# Substitutions in a minibinder against a DUF4296 domain-containing protein

Target, a DUF4296 domain-containing protein from Flavobacteriaceae (possibly a single domain of it): MKKYLLVIVLLILVFSCDKKNKPPKPNNLISKEQMEDILYDLYVINAAKGVNRKLLEDNGVVPESYILNKHLIDSVQFAESNAYYAFDPDLYKEMVEKVKVRLENKKTSIEALEEKESKKAQKRRDSITKLNEKRRDSIKKALKAQVSN

Starting binder, 83 residues: DPYGEAAAATQRYLAAGDLDGLQEYLASQGFYELAYLVLGDDDDPDETPEQRRRRFRRGAARLARELLASDPRTPAGRRARRR

The site was a largely helical surface. Binder helix 3 lay against nonpolar target residues, including Val44, Ala47, Val51 and Leu55, and the following loop reached target Tyr66 and Lys70. Binder helix 2 met a charged stretch around target Lys100, Glu104 and Lys107, while helix 1 touched target Phe78.

All structures and binding outcomes were computed, not measured. Each mutant was built on and compared with the reference, the best design up to that point.

Mutant 1. Phe31→Leu, Leu67→Phe and Arg73→Val were combined. Binder Phe31 had no steady target contact, Leu67 rested against target Asp41, Val44 and Ile45, and Arg73 touched target Lys70 and hydrogen-bonded to the Asn69 backbone. The mutant was predicted to bind worse and was dropped. It gave no reliable pose. Crowding by the larger ring at position 67 or loss of the arginine's hydrogen bond could have contributed, but the substitutions were not separated.

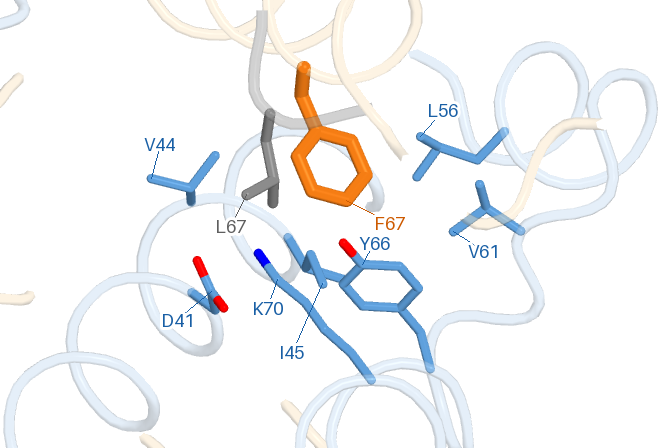
Leu67→Phe near target Asp41, Val44 and Ile45, with the old side chain gray, the new one orange and target residues blue. Here and below, any dashes link polar atoms that lie close in one sampled model; only those that persist from model to model count as bonds in the text.

Mutant 2. Gly30→Ala added a methyl group at a helix 2 position with no steady target contact. Following this substitution, the target was predicted to be bound better than by the reference, and Ala30 was carried forward. The alanine made no steady contact either, but the pose shifted and binder Leu26 met target Phe78. Alanine favors helices more than glycine does, so the benefit may have come from a steadier helix 2.

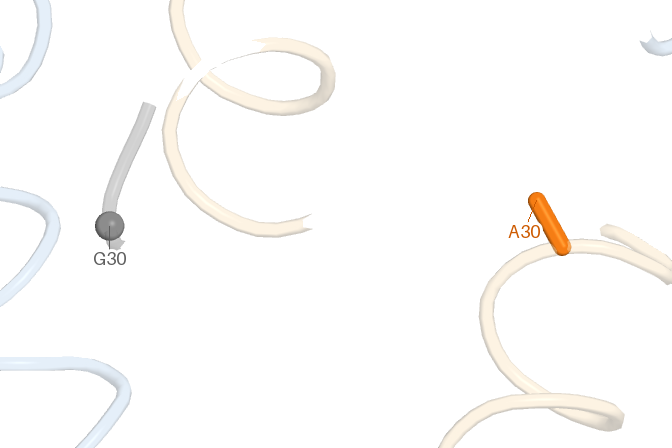
Gly30→Ala, with the old binder overlaid on the new pose and no target residue close enough to draw.

Mutant 3. Gly4→Glu in helix 1 was combined with Gln29→Phe and Tyr36→Asp in helix 2. None of the original residues touched the target consistently. When modeled, the combination appeared to impair binding severely, and it was discarded. The binder could not be placed with confidence, and the contacts did not reveal which substitution was responsible.

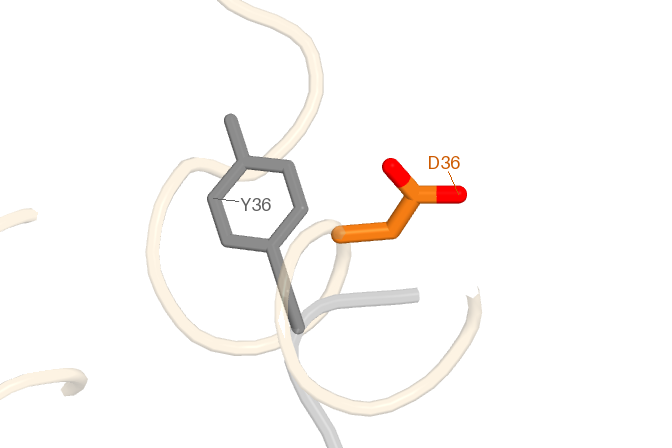
Tyr36→Asp, with no target residue within drawing distance.

Mutant 4. Ala7→Gln lengthened a helix 1 side chain that lay against target Tyr92. The substitution greatly weakened predicted binding and was rejected. No dependable pose emerged. A close fit around the alanine methyl probably left too little room for a longer, polar side chain.

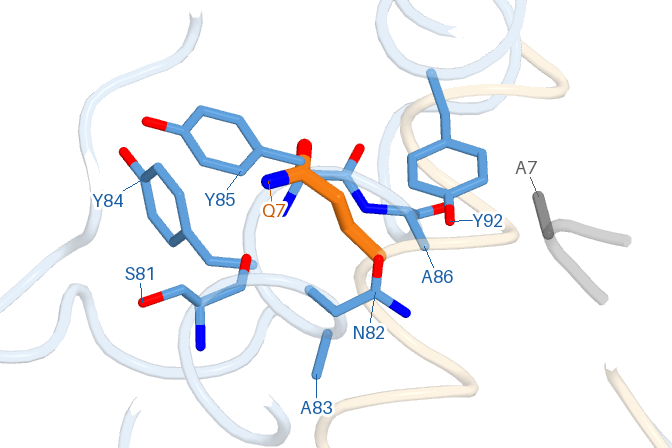
Ala7→Gln beside target Ala83, Ala86 and Tyr92.

Mutant 5. Gln11→Arg placed a positive charge where helix 1 grazed target Ala86 and Phe87. Incorporating it was not expected to alter affinity appreciably, so the reference stood. The arginine only brushed Phe87, suggesting that the added charge found no useful partner.

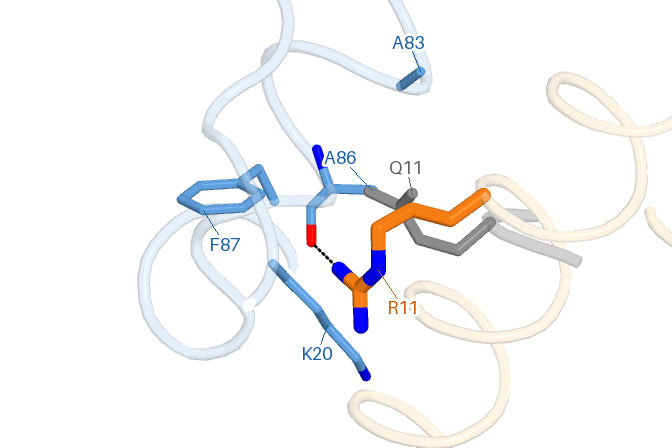
Gln11→Arg with target Lys20, Ala83, Ala86 and Phe87.

Mutant 6. Tyr25→Phe removed the hydroxyl from a helix 2 residue without a lasting target contact. The mutant showed no clear gain or loss in predicted binding and was not retained. Phenylalanine likewise stayed out of the interface, so the hydroxyl seemed dispensable.

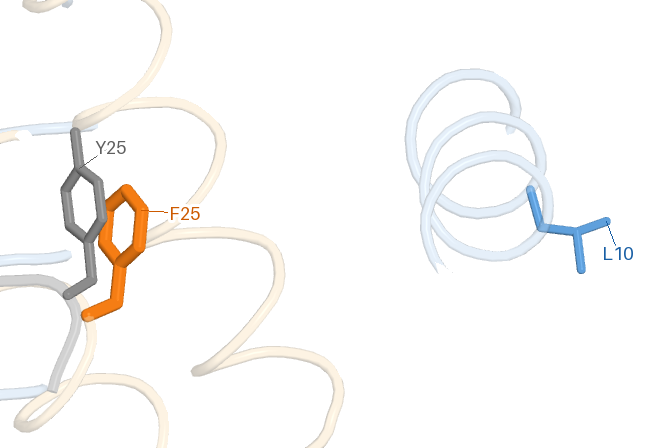
Tyr25→Phe with target Leu10.

Mutant 7. Phe31→Tyr, Phe56→Leu and Arg73→Gly were made together. In the reference, binder Phe31 lay against target Tyr43 and binder Phe56 against target Val51, while the arginine skimmed target Asn69 and Lys70. After these substitutions, the target was predicted to be bound far worse, and none was kept. No reliable complex was obtained. A buried hydroxyl, a smaller nonpolar contact or a looser loop were all plausible causes that could not be told apart.

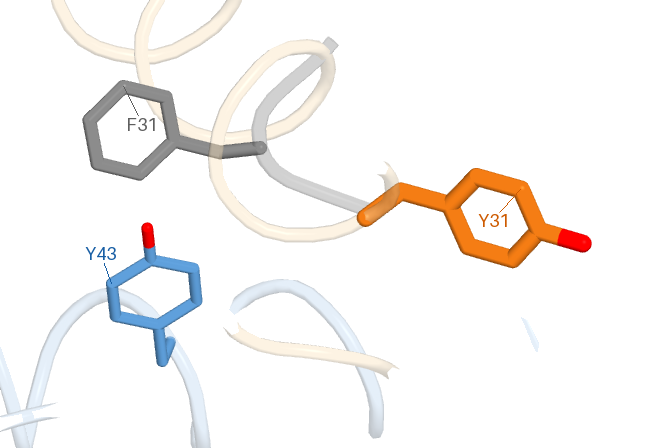
Phe31→Tyr beside target Tyr43.

Mutant 8. Tyr3→Arg replaced a helix 1 ring that rested on target Lys93 and Val96. In the model, this appeared to impair binding severely, and the tyrosine was retained. The mutant had no well-defined pose. Arginine probably sacrificed the ring's flat packing surface while bringing a positive charge close to the target lysine.

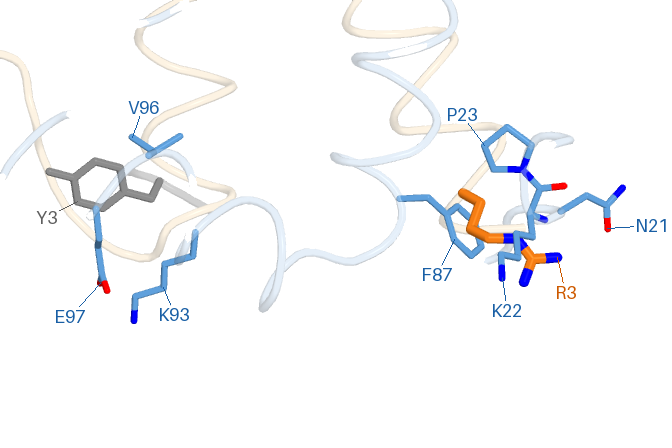
Tyr3→Arg near target Phe87, Lys93, Val96 and Glu97.

Mutant 9. Glu5→Gln neutralized a helix 1 residue that had no regular partner on the target. It had essentially no effect on computed binding and was not adopted. Glutamine found no partner either, consistent with a charge that mattered little to the interface.

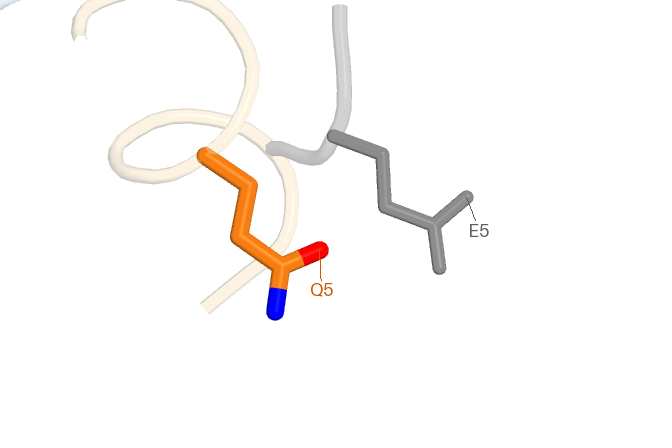
Glu5→Gln, with the old binder overlaid on the new pose and no target residue near enough to show.

Mutant 10. Arg12→Ile put a branched, nonpolar side chain at another helix 1 position lacking steady target contact. Incorporating it left predicted affinity about the same, and the reference was unchanged. The isoleucine did not engage the target. Elsewhere, binder Phe56 reached target Ala47, and binder Arg55 no longer sat near the like charge of target Lys107, but these adjustments apparently brought little net benefit.

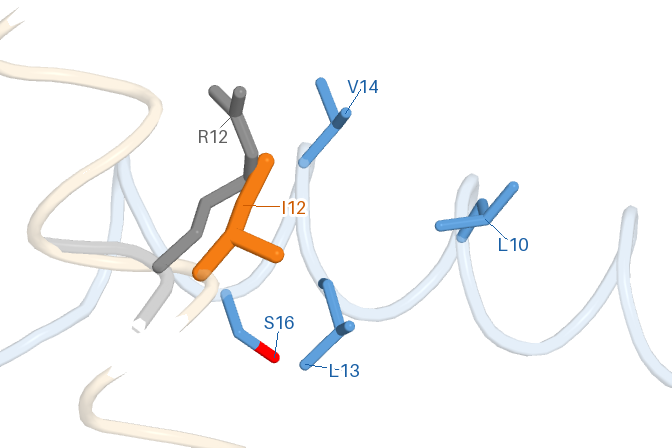
Arg12→Ile with target Leu10, Leu13, Val14 and Ser16.

Mutant 11. Leu26→Asn, Tyr36→Asp and Leu37→Val were combined in helix 2. Binder Leu26 had touched target Phe78, whereas Tyr36 and Leu37 had no steady contacts. The mutant was predicted to bind far better and became the reference. Asn26 only grazed target Asn82, but Asp36 formed a salt bridge with target Lys100, and Val37 fitted against target Lys100, Leu103 and Glu104. Binder Ala7, Ala30 and Glu33 gained contacts with target Phe87, Leu42 and Tyr43, respectively. Binder Arg55 was no longer near target Lys107, and binder Leu63 lost target Ile110. An acid beside a compact nonpolar residue plausibly suited both the charged tip and the hydrocarbon stem of Lys100, although no single substitution could be credited.

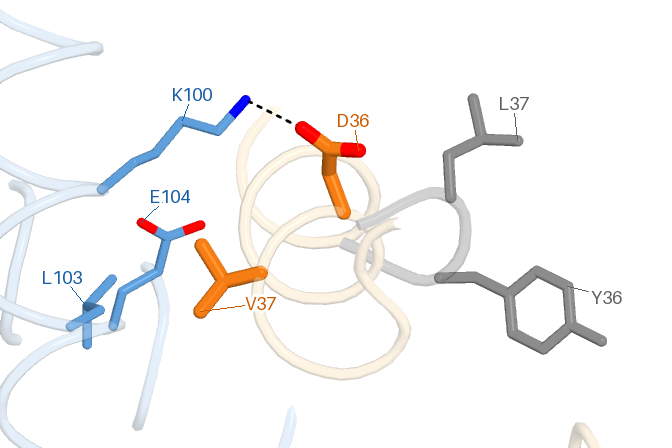
Leu37→Val and Tyr36→Asp with target Lys100, Leu103 and Glu104, the old binder overlaid on the new pose.

Mutant 12. Arg65→Lys exchanged basic residues where helix 3 met target Leu55. Following the substitution, the target was expected to be bound about as well as by the reference, which was kept. Lysine preserved the contact, probably because either side chain could lay its hydrocarbon portion against the leucine.

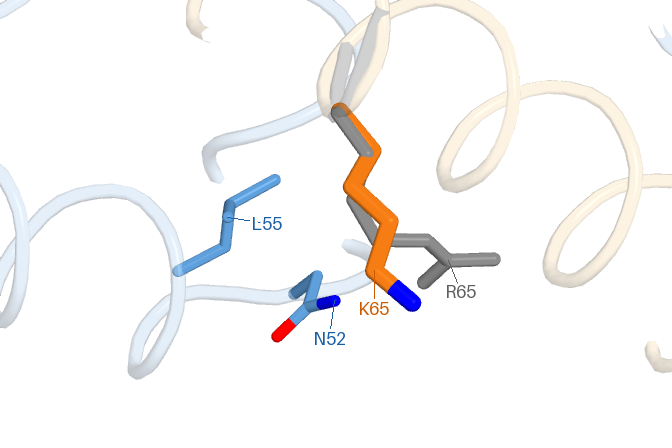
Arg65→Lys beside target Asn52 and Leu55.

Mutant 13. Ala64→Ser added a hydroxyl to a helix 3 residue in light contact with target Val44, Ala48 and Leu55. As modeled, it appeared to impair binding greatly and was rejected. No trustworthy pose resulted. The hydroxyl may have been costly to bury in this nonpolar patch without a hydrogen-bond partner, and serine also favors helices less than alanine does.

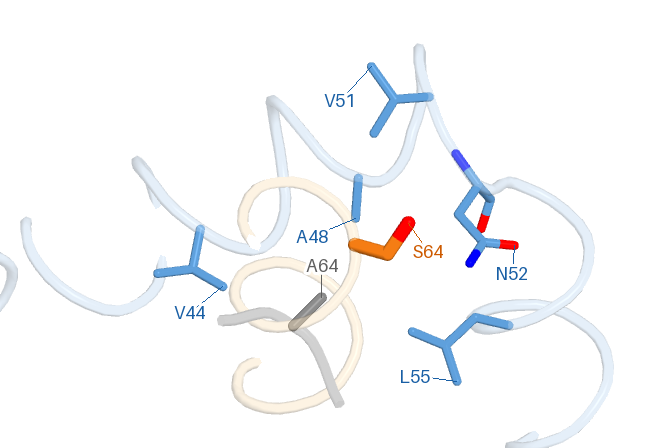
Ala64→Ser among target Val44, Ala48, Val51 and Leu55.

Mutant 14. Glu33→Leu replaced a helix 2 acid that lay against target Tyr43 and Val96 and formed a salt bridge with target Lys100. The substitution weakened predicted binding and was dropped. Leucine kept only the Tyr43 contact. The backbone hydrogen bond from binder Ala27 to target Asn46 also disappeared, as did the contacts of binder Ala30 and Leu63 with target Leu42 and Lys107, respectively. Greater hydrophobicity apparently could not replace the charge pairing.

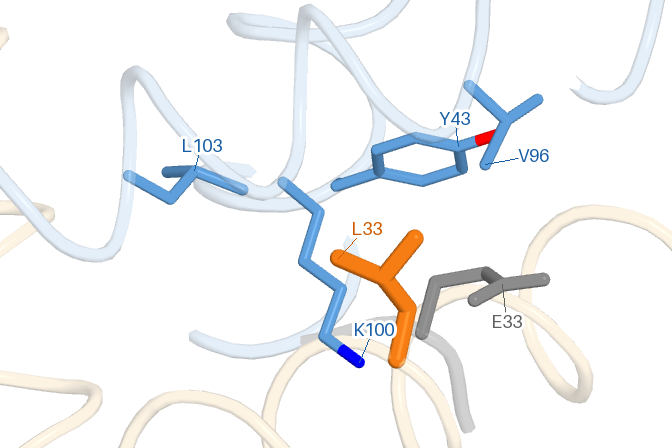
Glu33→Leu with target Tyr43, Val96, Lys100 and Leu103.

Mutant 15. Asp71→Leu altered a loop residue that touched and hydrogen-bonded to target Tyr66. Incorporating it was predicted to reduce affinity sharply, so the aspartate stayed. The binder's placement became uncertain. A leucine side chain cannot accept a hydrogen bond, and losing that link may have released the loop from the target.

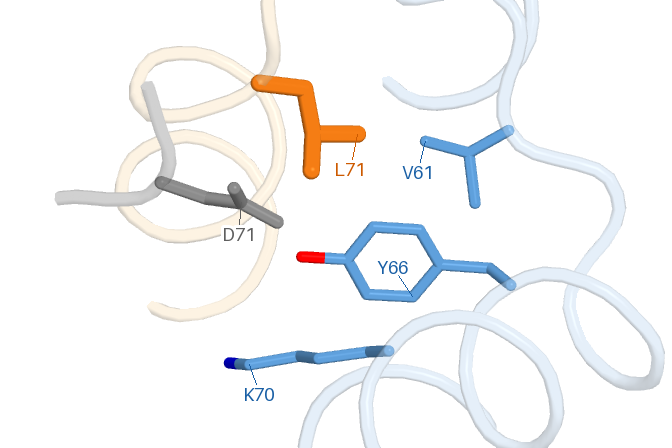
Asp71→Leu near target Val61, Tyr66 and Lys70.

Mutant 16. Gln29→Phe introduced a ring at a helix 2 position with no persistent target contact. The mutant was predicted to bind better and was kept as the reference. Phe29 settled against target Tyr92, and this aromatic packing probably supplied the gain. Binder Ala7 also reached target Pro89, and binder Glu33 packed against target Lys100, while binder Leu14, Ala30 and Leu63 lost target Ala83, Leu42 and Lys107, respectively. Since both Phe29 and Asp36 had now appeared in improved designs, Gly4→Glu became the likeliest liability in mutant 3, although the backgrounds differed.

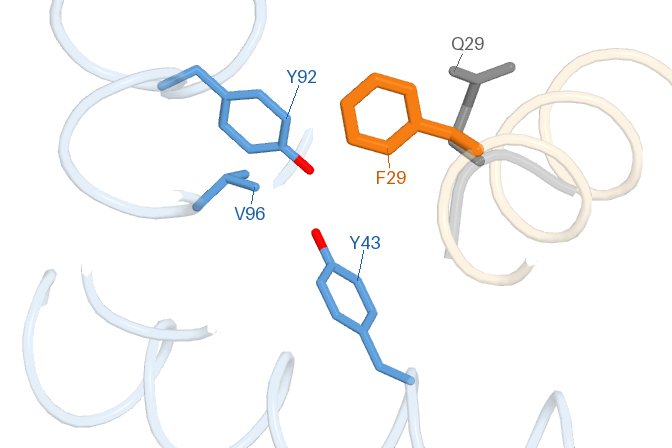
Gln29→Phe with target Tyr43, Tyr92 and Val96.

Mutant 17. Leu63→Thr shortened a helix 3 side chain lying against target Val44 and Lys106. With this substitution, the target was predicted to be bound far worse, and the leucine was retained. Threonine touched the same residues, but the pose moved: binder Tyr3 lost target Pro89, and binder Ala7 lost target Phe87 and Pro89. The smaller, more polar residue may have seated helix 3 differently, at a cost to helix 1.

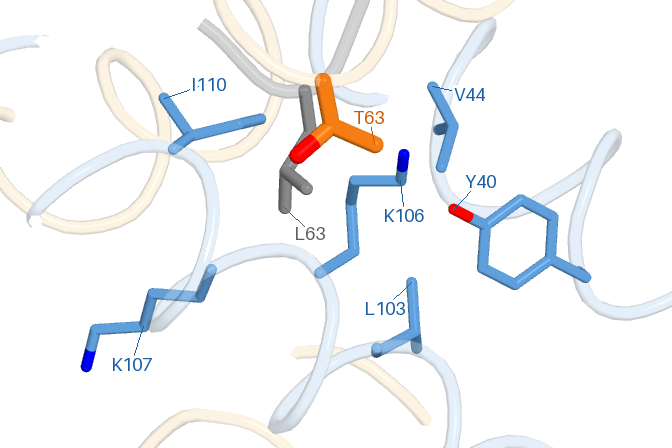
Leu63→Thr among target Tyr40, Val44, Leu103 and Lys106.

Mutant 18. Leu34→His changed a helix 2 residue nestled against target Tyr43, Ala47 and Leu103. The modeled substitution appeared to impair binding severely and was discarded. Histidine held no steady target contact, and the binder shifted. Its Tyr3 left target Pro89, Tyr92 and Lys93 for Pro23 and Phe87, and its Ala7 met target Glu80. The polar ring was probably a poor match for this largely nonpolar patch.

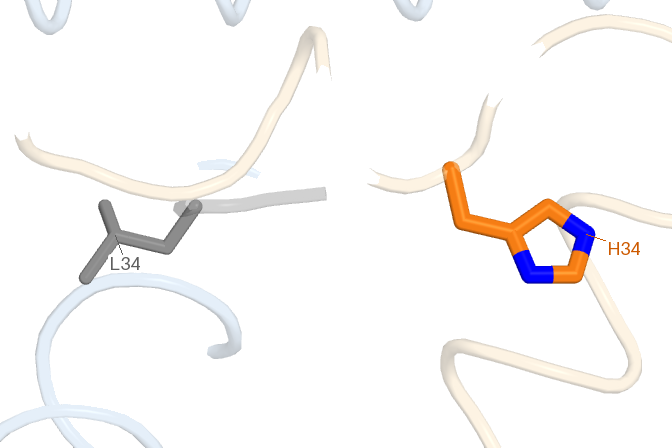
Leu34→His, with the old binder overlaid on the new pose and no target residue close enough to draw.

The best design was mutant 16, which carried Leu26→Asn, Gln29→Phe, Gly30→Ala, Tyr36→Asp and Leu37→Val. It was predicted to bind far better than the starting binder, and its interface was modeled with confidence.

Final binder: DPYGEAAAATQRYLAAGDLDGLQEYNASFAFYELADVVLGDDDDPDETPEQRRRRFRRGAARLARELLASDPRTPAGRRARRR

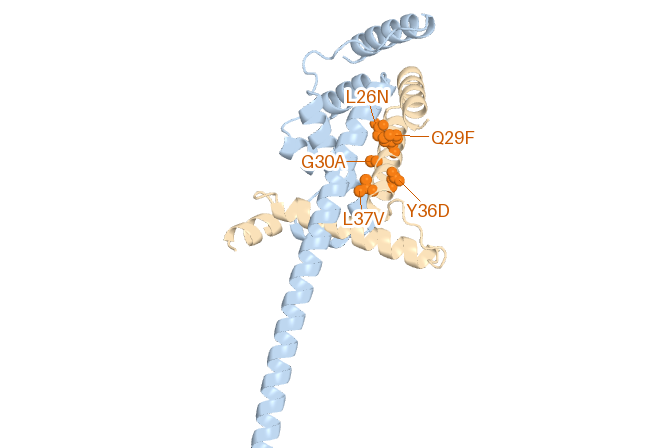
The final complex, with the target pale blue, the binder pale orange and side chains that differ from the start as orange spheres.

Overall, the predictions favored a closely fitted nonpolar center. Binder Leu34 covered target Tyr43, Ala47 and Leu103, binder Leu63 met target Val44 and Lys106, and alanine was preferred to serine at binder position 64. Binder Phe56, Leu67 and Leu68 extended this surface, though none was tested alone. Around target Pro89 and Tyr92, the favored binder residues were aromatic at positions 3 and 29 and small at position 7.

Among polar contacts, the predictions favored binder Glu33 facing target Lys100 and binder Asp71 hydrogen-bonding to target Tyr66. Binder Asp36 and Val37 also engaged Lys100 but were supported only as a set with Asn26. Alanine was preferred to glycine at binder position 30, possibly for helix stability, whereas the substitutions tried at 5, 11, 12, 25 and 65 made little difference. The binder changes to avoid, by these predictions, were polar residues at 34, 63 or 64, a longer side chain at 7, a positive charge at 3, and nonpolar replacements for the acids at 33 and 71.